# Reshaping a nanobody against a Porphyromonas DUF2693 domain-containing protein

Target sequence: MSKTNRIRLSEVMSKAWYLFRTYGTTFSNALKRAWAWFKLRTQMQAGVVEFWFTKSDGTQRQAFGTLRSDLIGEVKGGERKHYEHLQTYWDTEKQDFRCFKLINLAI

Starting nanobody (VHH): DVQLVESGGGLVQPGGSLRLSCAASGDFSGKNVVGWYRQAPGKQRELVATILGVIIAGYADSVKGRFTISRDNAKNTVYLQMNSLRPEDTAVYYCNAMNILSLSDDDDYWGQGTLVTVSS

Predicted starting complex, target first:
């Protein structure tokens, strides 16, 4: 296993244990969510990605998001904080940063 | 299909050590995540340790520093080395195998369990 792949898989495993401890889900579900999140984040670093997540009201939201700096538009507001349970992304339709809970990412 | 058989359980004094084995038969190559779980009498099954591939391990806080999970692909076997055992470690220990790429719980495989008793 390459050093780079080991680092990536270590991050996935660490996130899976975090989700498992935080939400009381099965480890299988936590691992699947962590893997889906890792793939999505990696894709968003390369471009704009279509994905879905469950909103707090239970409805599914379609989003088109990116983390690639040259695709991020005019930033409004102040400093963004990192939260371990959330993934922040630039929403290309809303032209602003949005976030979703990792556990709510649609597979 | 994969069949998992745990072994290595037994009666041990507090402070002692045991090594559990989870031996696999069938196609184990696709099962890249293996976990050890335990269930004490009257309690819910709890996750103890996981290994992804042969190197990437995770542990419950209650066993960190005392238990070590490892995997030997040549023998199709995953181990749980348990040191500094305590009475509260008494449980039936189960191994579980899954594919990280699977979206279905139907691909999860469980062994029959092996009993560990830690008592004076």
């Amino acid at each position: 296993m390459s050093k780079t792949n080991r680092i990536r898989l270590s991050e996935v495993m660490s996130k899976a244990w975090y989700l498992f401890r935080t939400y009381g889900t099965t480890f299988s579900n936590a691992l699947k969510r962590a893997w889906a999140w890792f793939k999505l984040r990696t894709q968003m670093q390369a471009g704009v990605v279509e994905f879905w997540f469950t909103k707090s009201d239970g409805t599914q939201r379609q989003a088109f998001g990116t983390l690639r700096s040259d695709l991020i538009g005019e930033v409004k507001g102040g400093e963004r904080k990192h939260y371990e349970h959330l993934q922040t992304y630039w929403d290309t339709e809303k032209q602003d940063f949005r976030c979703f809970k990792l556990i709510n990412l649609a597979i | 299909d994969v069949q998992l058989v745990e072994s290595g359980g037994g009666l041990v004094q507090p402070g002692g050590s045991l090594r559990l084995s989870c031996a696999a038969s069938g196609d184990f190559s696709g099962k890249n995540v293996v976990g050890w779980y335990r269930q004490a009498p009257g309690k819910q099954r709890e996750l103890v340790a996981t290994i992804l591939g042969v190197i990437i391990a995770g542990y419950a806080d209650s066993v960190k520093g005392r238990f070590t999970i490892s995997r030997d692909n040549a023998k199709n076997t995953v181990y749980l080395q348990m040191n500094s055992l305590r009475p509260e470690d008494t449980a039936v220990y189960y191994c579980n195998a899954m594919n990280i790429l699977s979206l279905s719980d139907d691909d999860d495989y469980w062994g029959q369990g092996t009993l560990v008793t830690v008592s004076s």

The site was a largely helical surface of the target, where hydrophobic residues such as Leu9, Met13, Trp17, Phe27, Leu31 and Trp35 lay among the positively charged Arg6, Arg21 and Lys32. The nanobody met it mainly through CDR2 and CDR3, helped by CDR1 and the framework. Residues are numbered sequentially along each chain, not by an antibody scheme.

All structures and outcomes here were computed, and none was measured in a laboratory. Each step mutated the current lead, initially the starting nanobody, and was compared with it.

## Step 1: Ile56→Leu/Met98→Ser/Asp108→Asn

Ile56 in CDR2 lay against the target's Arg6, Leu9, Ser10 and Met13. In CDR3, Met98 rested on target Ser28, which Asp108 only grazed. The variant ranked far worse and was dropped. It could not be docked reliably, so lost packing at binder position 56 or 98 was only a possible explanation.

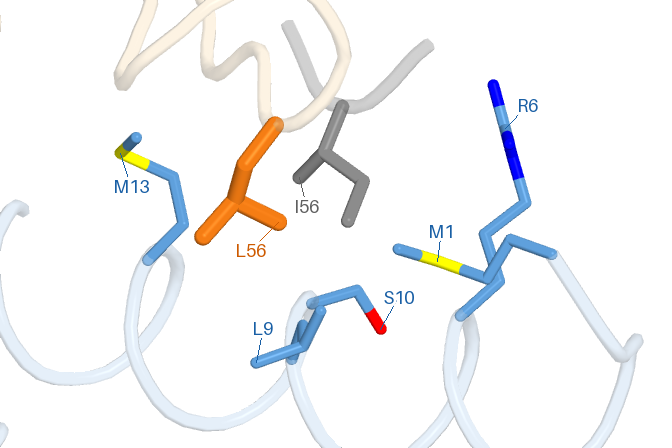
Ile56→Leu near target Arg6, Leu9, Ser10 and Met13, with the old side chain gray, the new one orange and target residues blue. Throughout, dashed lines are the polar contacts of just the one model drawn; the discussion ignores those that don't recur across predictions.

## Step 2: Leu52→Arg/Ile55→Asp/Ile100→Leu

In CDR2, Leu52 covered target Leu9 and Met13, and Ile55 touched target Arg6. Ile100 in CDR3 met target Leu31 and Trp35. Predicted affinity was much lower, and the lead stayed. No dependable complex emerged, but burying arginine's charge against hydrophobic side chains would plausibly be costly.

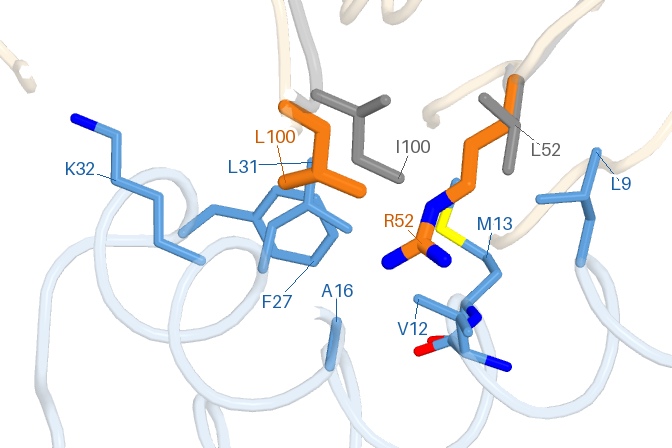
Leu52→Arg/Ile100→Leu, laid onto the earlier design's pose, near target Leu9, Met13 and Leu31.

## Step 3: Leu103→Glu/Ser104→Lys

Within CDR3, Leu103 contacted the target's Ile107, while Ser104 brushed its Lys32. The pair was predicted to be tolerated but was not kept. Glu103 scarcely reached Lys32, Lys104 found no lasting partner, and the binder's Asp105 lost its salt bridge to Lys32. This stretch of loop apparently contributed little.

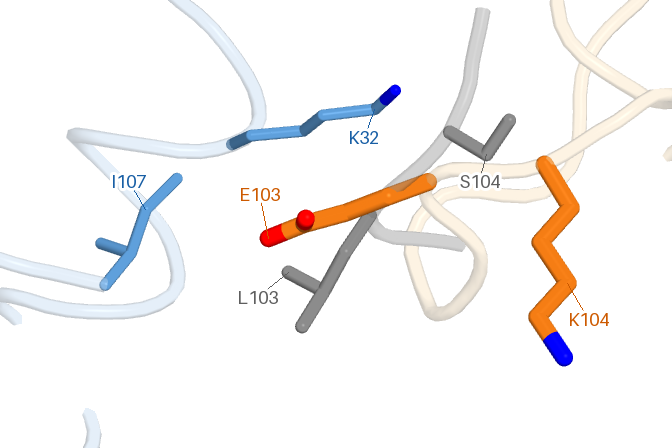
Leu103→Glu/Ser104→Lys beside target Lys32 and Ile107.

## Step 4: Thr50→Ser/Met98→Thr

Thr50 in CDR2 hydrogen-bonded to target Trp17 and nestled against it, Met13 and Phe27. Met98 lay on target Ser28. The variant ranked worse and was set aside. Ser50 kept the hydrogen bond but not the packing against Trp17, Thr98 made only glancing contacts, and the Asp105 salt bridge disappeared. The smaller side chains probably filled the interface less well.

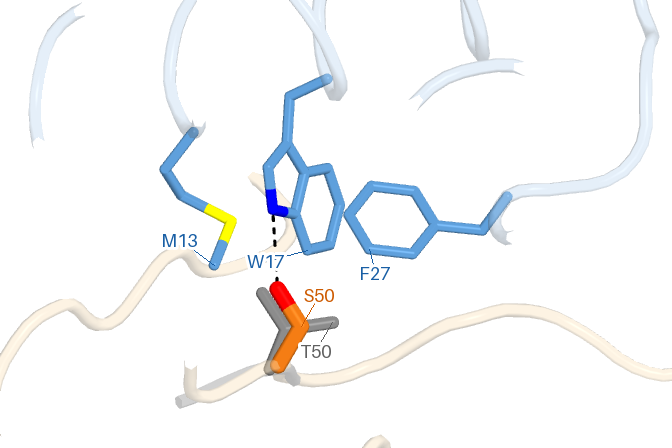
Thr50→Ser among target Met13, Trp17 and Phe27.

## Step 5: Leu101→Tyr/Leu103→Trp

These CDR3 leucines touched target Trp35 and Ile107, respectively. Predicted affinity was about the same, leaving the lead in place. Tyr101 stayed on Trp35, and Trp103 shifted to target Lys32 and Trp35. Any gain may have been offset as the binder's Thr50 left target Met13 and its Ile100 left Trp35.

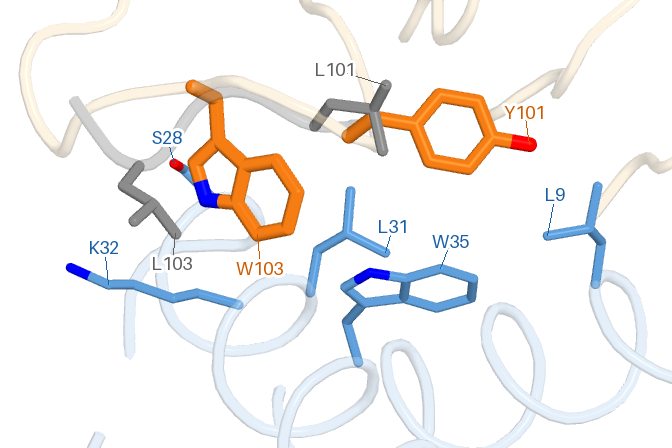
Leu101→Tyr/Leu103→Trp near target Lys32 and Trp35, with the old binder laid onto the new pose.

## Step 6: Thr50→Leu/Gly58→Leu/Met98→His

Thr50 donated or accepted a hydrogen bond at target Trp17, which Gly58 in CDR2 skimmed, and Met98 touched target Ser28. The combination was predicted to be severely damaging and was discarded. Its placement was uncertain. Leucine lacks threonine's hydroxyl and might have crowded position 50, though any of the mutations could have been responsible.

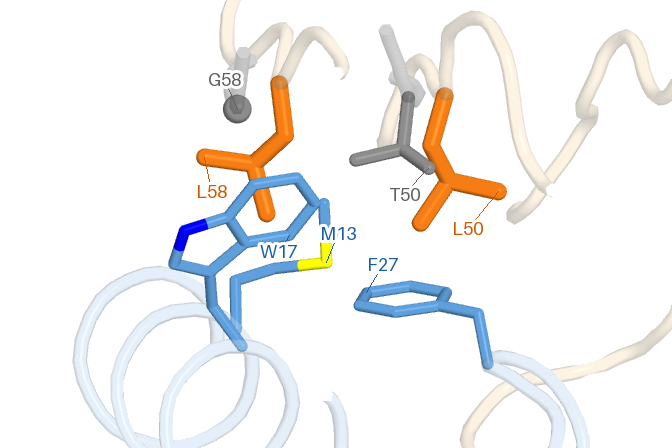
Thr50→Leu/Gly58→Leu near target Met13, Trp17 and Phe27.

## Step 7: Ser102→Asn/Asp105→Glu

In CDR3, Ser102 lightly touched target Lys32, while Asp105 formed a salt bridge with it and hydrogen-bonded to target Ser28. The variant ranked level with the lead and was not adopted. Neither new residue held a contact, and the binder's Leu103 moved from target Ile107 to Lys32. Asp105's bonds seemed dispensable, perhaps because water competes for exposed polar groups.

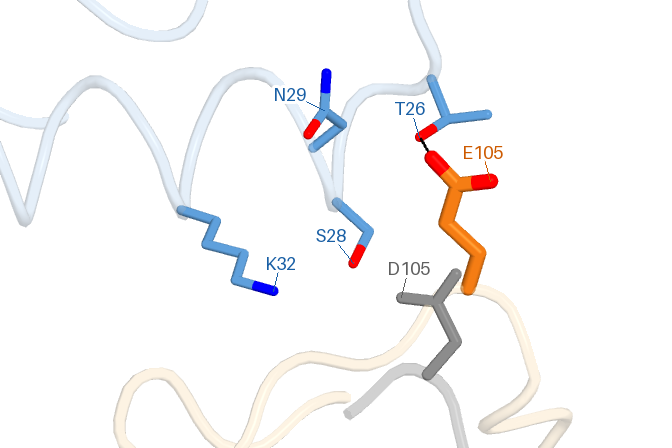
Asp105→Glu near target Ser28 and Lys32.

## Step 8: Ile56→Leu/Tyr59→Val/Asp105→Glu

Ile56 spanned target Arg6, Leu9, Ser10 and Met13. The backbone of Tyr59 in CDR2 hydrogen-bonded to target Arg21, and Asp105 engaged target Ser28 and Lys32. Predicted affinity was lower, so the lead remained. Leu56 retained only Leu9 and Ser10, Val59 lost the hydrogen bond, and Glu105 merely grazed Lys32. Since Glu105 had been tolerated in step 7, the CDR2 mutations were the likelier cause.

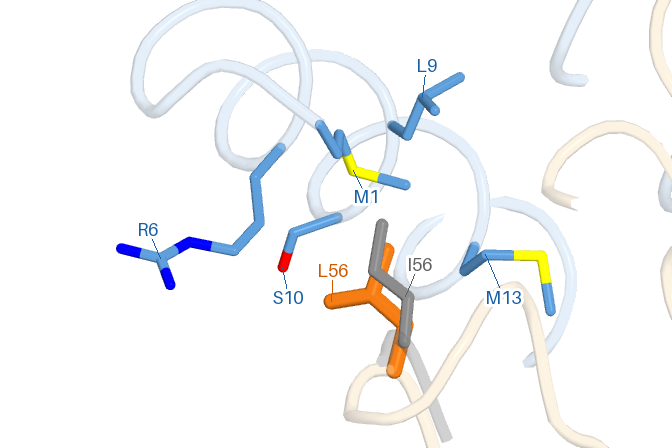
Ile56→Leu beside target Arg6, Leu9, Ser10 and Met13.

## Step 9: Ile55→Asp/Ala57→Val

Ile55 leaned on the target's Arg6, whereas Ala57, also in CDR2, had no stable partner. This variant ranked better and became the current lead. Asp55 formed a salt bridge with Arg6, Val57 stayed clear of the target, and target Met13 exchanged the binder's Thr50 for its Val33. Charge pairing was the likely benefit, although it was not isolated. Asp55 therefore seemed an unlikely culprit in step 2.

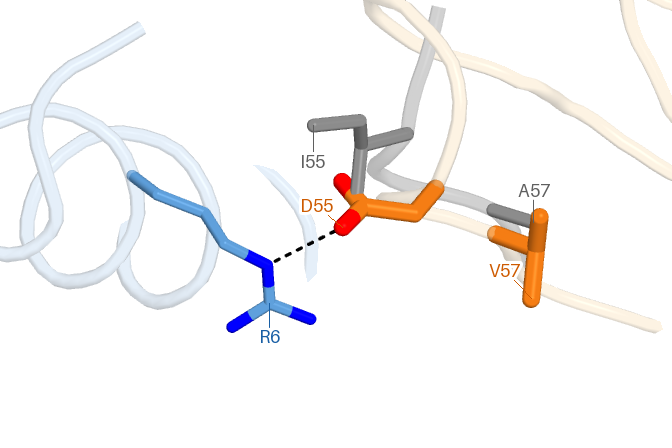
Ile55→Asp/Ala57→Val with target Arg6.

## Step 10: Leu52→Ile/Gly58→Trp

Leu52 sat against target Leu9 and Met13, and Gly58 lay at the edge of target Trp17. Predicted affinity was far lower, and both mutations were dropped. No trustworthy arrangement was found. Isoleucine's branch near the backbone or tryptophan's broad double ring may have fitted poorly.

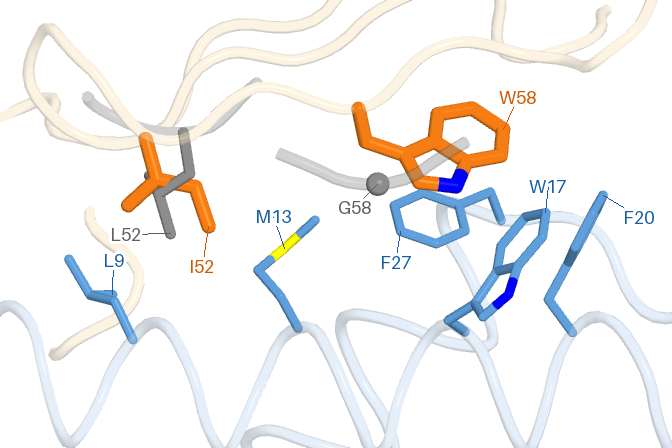
Leu52→Ile/Gly58→Trp near target Leu9, Met13 and Trp17.

## Step 11: Gly58→Met/Ile100→Leu

Gly58 offered target Trp17 no side chain, while Ile100 contacted target Leu31 and Trp35. The mutations were predicted to be tolerated, without displacing the lead. Met58 reached target Met13, Ser14 and Trp17, and Leu100 kept the old partners. The added packing was perhaps cancelled by losses: the backbone hydrogen bonds from Tyr59 to target Arg21 and from Ser104 to target Lys32, and Leu103's contact with target Ile107.

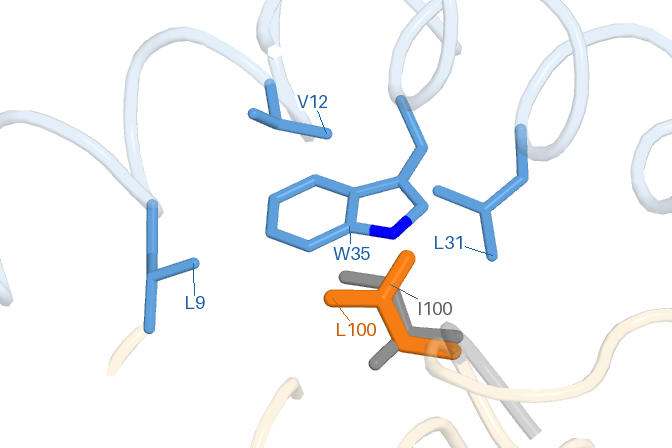
Ile100→Leu near target Leu31 and Trp35.

## Step 12: Thr50→Ser/Tyr59→His

Thr50 touched target Trp17 and Phe27 and hydrogen-bonded to the former, while Tyr59's backbone bonded to target Arg21. The variant ranked worse and was not kept. Both hydrogen bonds survived, and Ser50 even added target Met13, so local contacts did not explain the decline. Farther away, Leu103 left target Ile107 and Ser104 lost its bond to target Lys32.

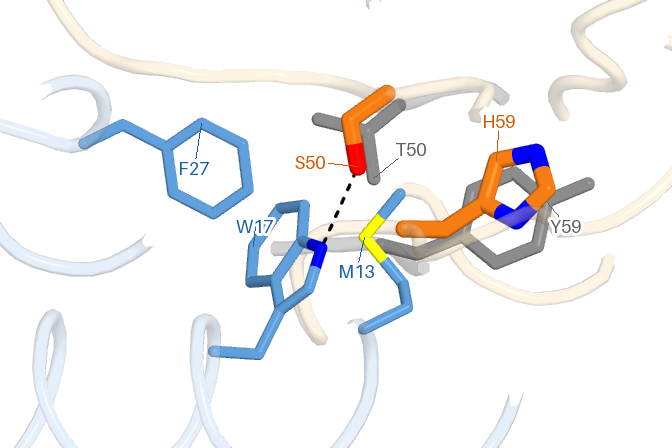
Thr50→Ser/Tyr59→His with target Met13, Trp17 and Phe27.

## Step 13: Val33→Arg/Thr50→Ile/Gly58→Glu

Val33 in CDR1 contacted target Met13 and Leu31. Thr50 bonded to target Trp17, with Gly58 nearby. These mutations were predicted to be highly damaging, and the lead stood. The complex could not be modelled with confidence, but placing charges on a hydrophobic surface while removing Thr50's hydroxyl offered a reasonable explanation.

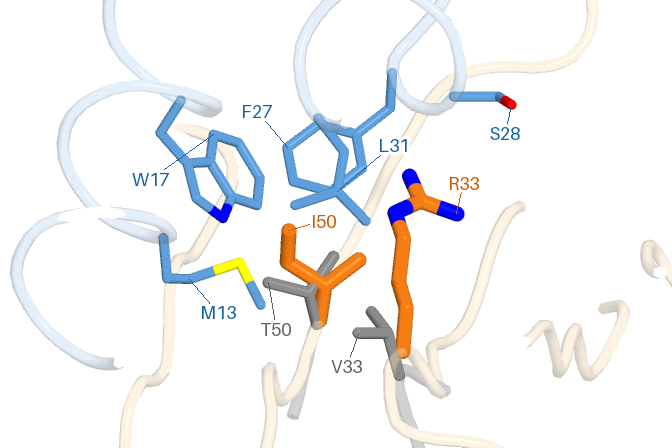
Val33→Arg/Thr50→Ile, laid onto the earlier design's pose, near target Met13, Trp17 and Leu31.

## Step 14: Tyr59→Ala/Leu103→Trp

Backbone hydrogen bonds linked Tyr59 to target Arg21 and Leu103 to target Lys32, and Leu103 also touched target Ile107. Predicted affinity was lower, so the variant was dropped. Trp103 kept those contacts and added packing with target Lys32 and Ala36, but Ala59 and Ser104 lost their backbone bonds. Trp103 had been tolerated in step 5, which pointed toward the loss of tyrosine, whose ring may have supported CDR2.

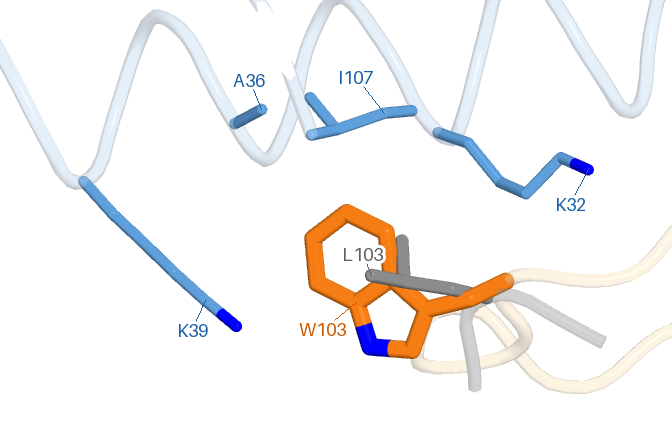
Leu103→Trp among target Lys32, Ala36, Lys39 and Ile107.

## Step 15: Gly30→Asp/Lys31→Thr/Leu101→Met

Gly30 and Lys31 in the binder's CDR1 had no persistent target contacts, while Leu101 lay on target Trp35. The combination was predicted to be advantageous and became the current lead. Asp30 hydrogen-bonded to the backbone of target Met1, whereas Thr31 and Met101 held no steady contact.

Packing also shifted. Ile100 traded target Trp35 for Leu9, Leu103 traded target Ile107 for Leu31 and Trp35, and Val33 left target Leu31. The new bond, this rearrangement or a more negative charge facing a basic target could each have helped.

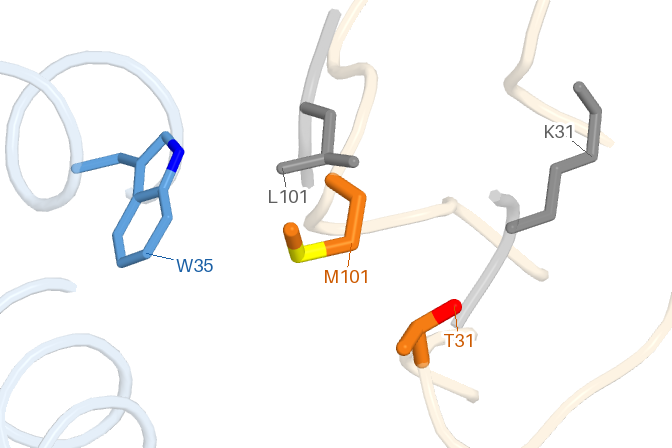
Lys31→Thr/Leu101→Met with target Trp35.

## Step 16: Val33→Ile/Leu103→Phe/Asp105→Thr

Val33 touched target Met13, Leu103 covered target Leu31, Lys32 and Trp35, and Asp105 paired with Lys32. The ranking was essentially unchanged, as was the lead. Ile33 and Phe103 kept the same partners, while Thr105 gave up the salt bridge. Ile100 gained target Met13 and Trp35 as Met98 left target Phe27 and Ser28, possibly an even trade.

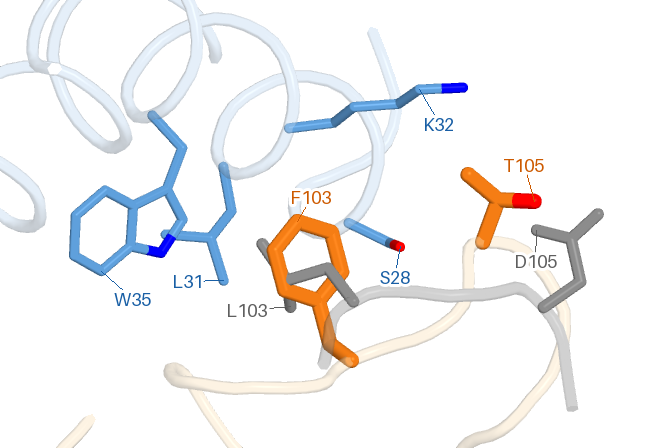
Leu103→Phe/Asp105→Thr near target Ser28, Leu31, Lys32 and Trp35.

## Step 17: Asp55→Tyr/Gly58→Leu/Asp105→Gln

Asp55 and Asp105 formed salt bridges with target Arg6 and Lys32, respectively, and Gly58 brushed target Trp17. The variant ranked far worse and was discarded. Tyr55 lay against Arg6 and Leu58 against target Met13 and Trp17, but both salt bridges vanished, along with Tyr59's bond to target Arg21. Because Asp105 had been replaceable, losing Asp55 or introducing the branched Leu58 probably mattered more.

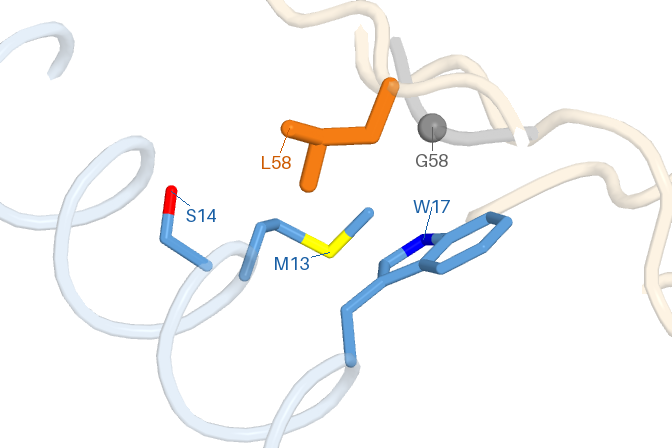
Gly58→Leu near target Met13, Ser14 and Trp17.

## Step 18: Phe28→Leu/Val57→Thr/Gly58→Tyr

Phe28 in CDR1 and Val57 in CDR2 had no lasting target partners, and Gly58 only skimmed target Trp17. Predicted affinity was higher, making this variant the current lead. Leu28 and Thr57 remained uninvolved, while Tyr58 settled against target Met13, Ser14 and Trp17. Ile100 gained target Val12 and Met13 and Val33 regained target Leu31, though Ile56 left target Leu9 and Leu103 left Leu31.

Tyrosine's flat ring plausibly suited this helical surface. Yet Met58 had reached the same residues in step 11 without a net gain, so precise fit or the accompanying mutations may have counted.

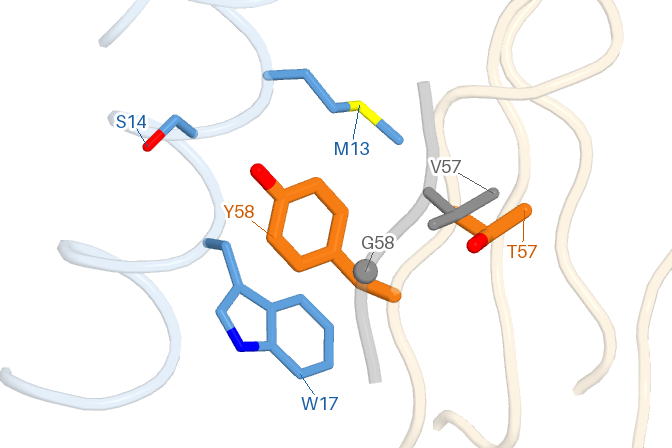
Val57→Thr/Gly58→Tyr near target Met13, Ser14 and Trp17.

## Step 19: Thr31→Ser/Ile56→Tyr/Ser104→Tyr

Ile56 contacted target Arg6, Ser10 and Met13, while Thr31 and Ser104 just grazed target Leu9 and Lys32, respectively. The set was predicted to be very damaging and was not kept. Ser31 made only faint contacts, and Tyr104 gained target Lys32 and Ile107. However, Tyr56 and Ile100 both lost target Met13, and hydrogen bonds from Asp30 to target Met1 and from Met101 to target Trp35 disappeared. The bulky Tyr56 may have unsettled the central packing.

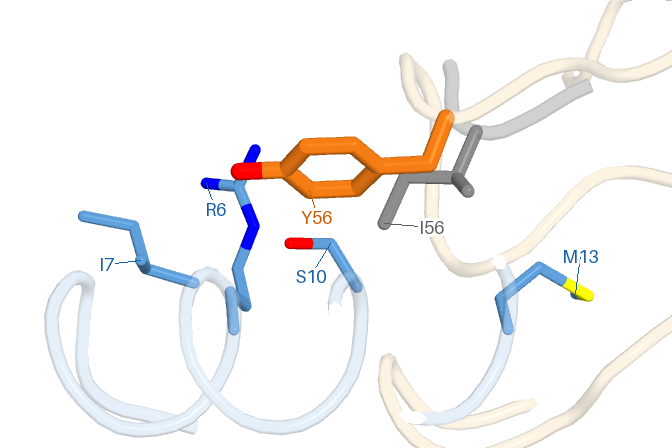
Ile56→Tyr beside target Arg6, Ser10 and Met13.

## What this target wants from a binder

The best design came from step 18 and ranked far better than the start, with a confidently predicted interface. It carried Phe28→Leu/Gly30→Asp/Lys31→Thr/Ile55→Asp/Ala57→Thr/Gly58→Tyr/Leu101→Met.

Final sequence: DVQLVESGGGLVQPGGSLRLSCAASGDLSDTNVVGWYRQAPGKQRELVATILGVDITYYADSVKGRFTISRDNAKNTVYLQMNSLRPEDTAVYYCNAMNIMSLSDDDDYWGQGTLVTVSS

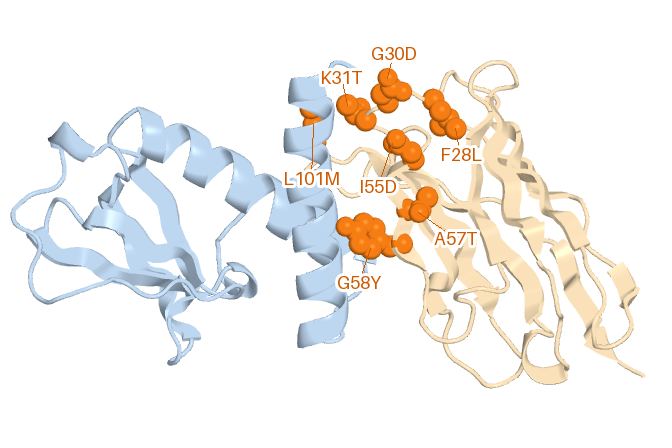
The final complex, with the target pale blue, the binder pale orange and side chains that differ from the start as orange spheres.

The predictions favored close, mostly hydrophobic packing over the target's Leu9, Met13, Trp17, Phe27 and Leu31. The binder supplied it through Val33, Leu47, Thr50, Leu52, Ile56, Tyr58, Met98 and Ile100. Small aliphatic side chains suited position 33, and isoleucine or leucine suited 100. Every variant replacing Thr50, Leu52, Ile56, Tyr59 or Met98 ranked worse, although always alongside other mutations. At position 58, tyrosine accompanied a gain and methionine no change, while leucine, tryptophan and glutamate appeared only in much poorer variants.

Around that center, the predictions favored acidic binder residues: Asp55 facing target Arg6, Asp30 at the backbone of target Met1, and the untested framework Asp61 facing target Arg21. Binder positions 101 to 105 were more permissive, and even Asp105's salt bridge with target Lys32 could be spared.

The predictions argued against putting charges into the hydrophobic center, resizing its closely fitted residues, or adding peripheral contacts at the expense of the CDR2 packing.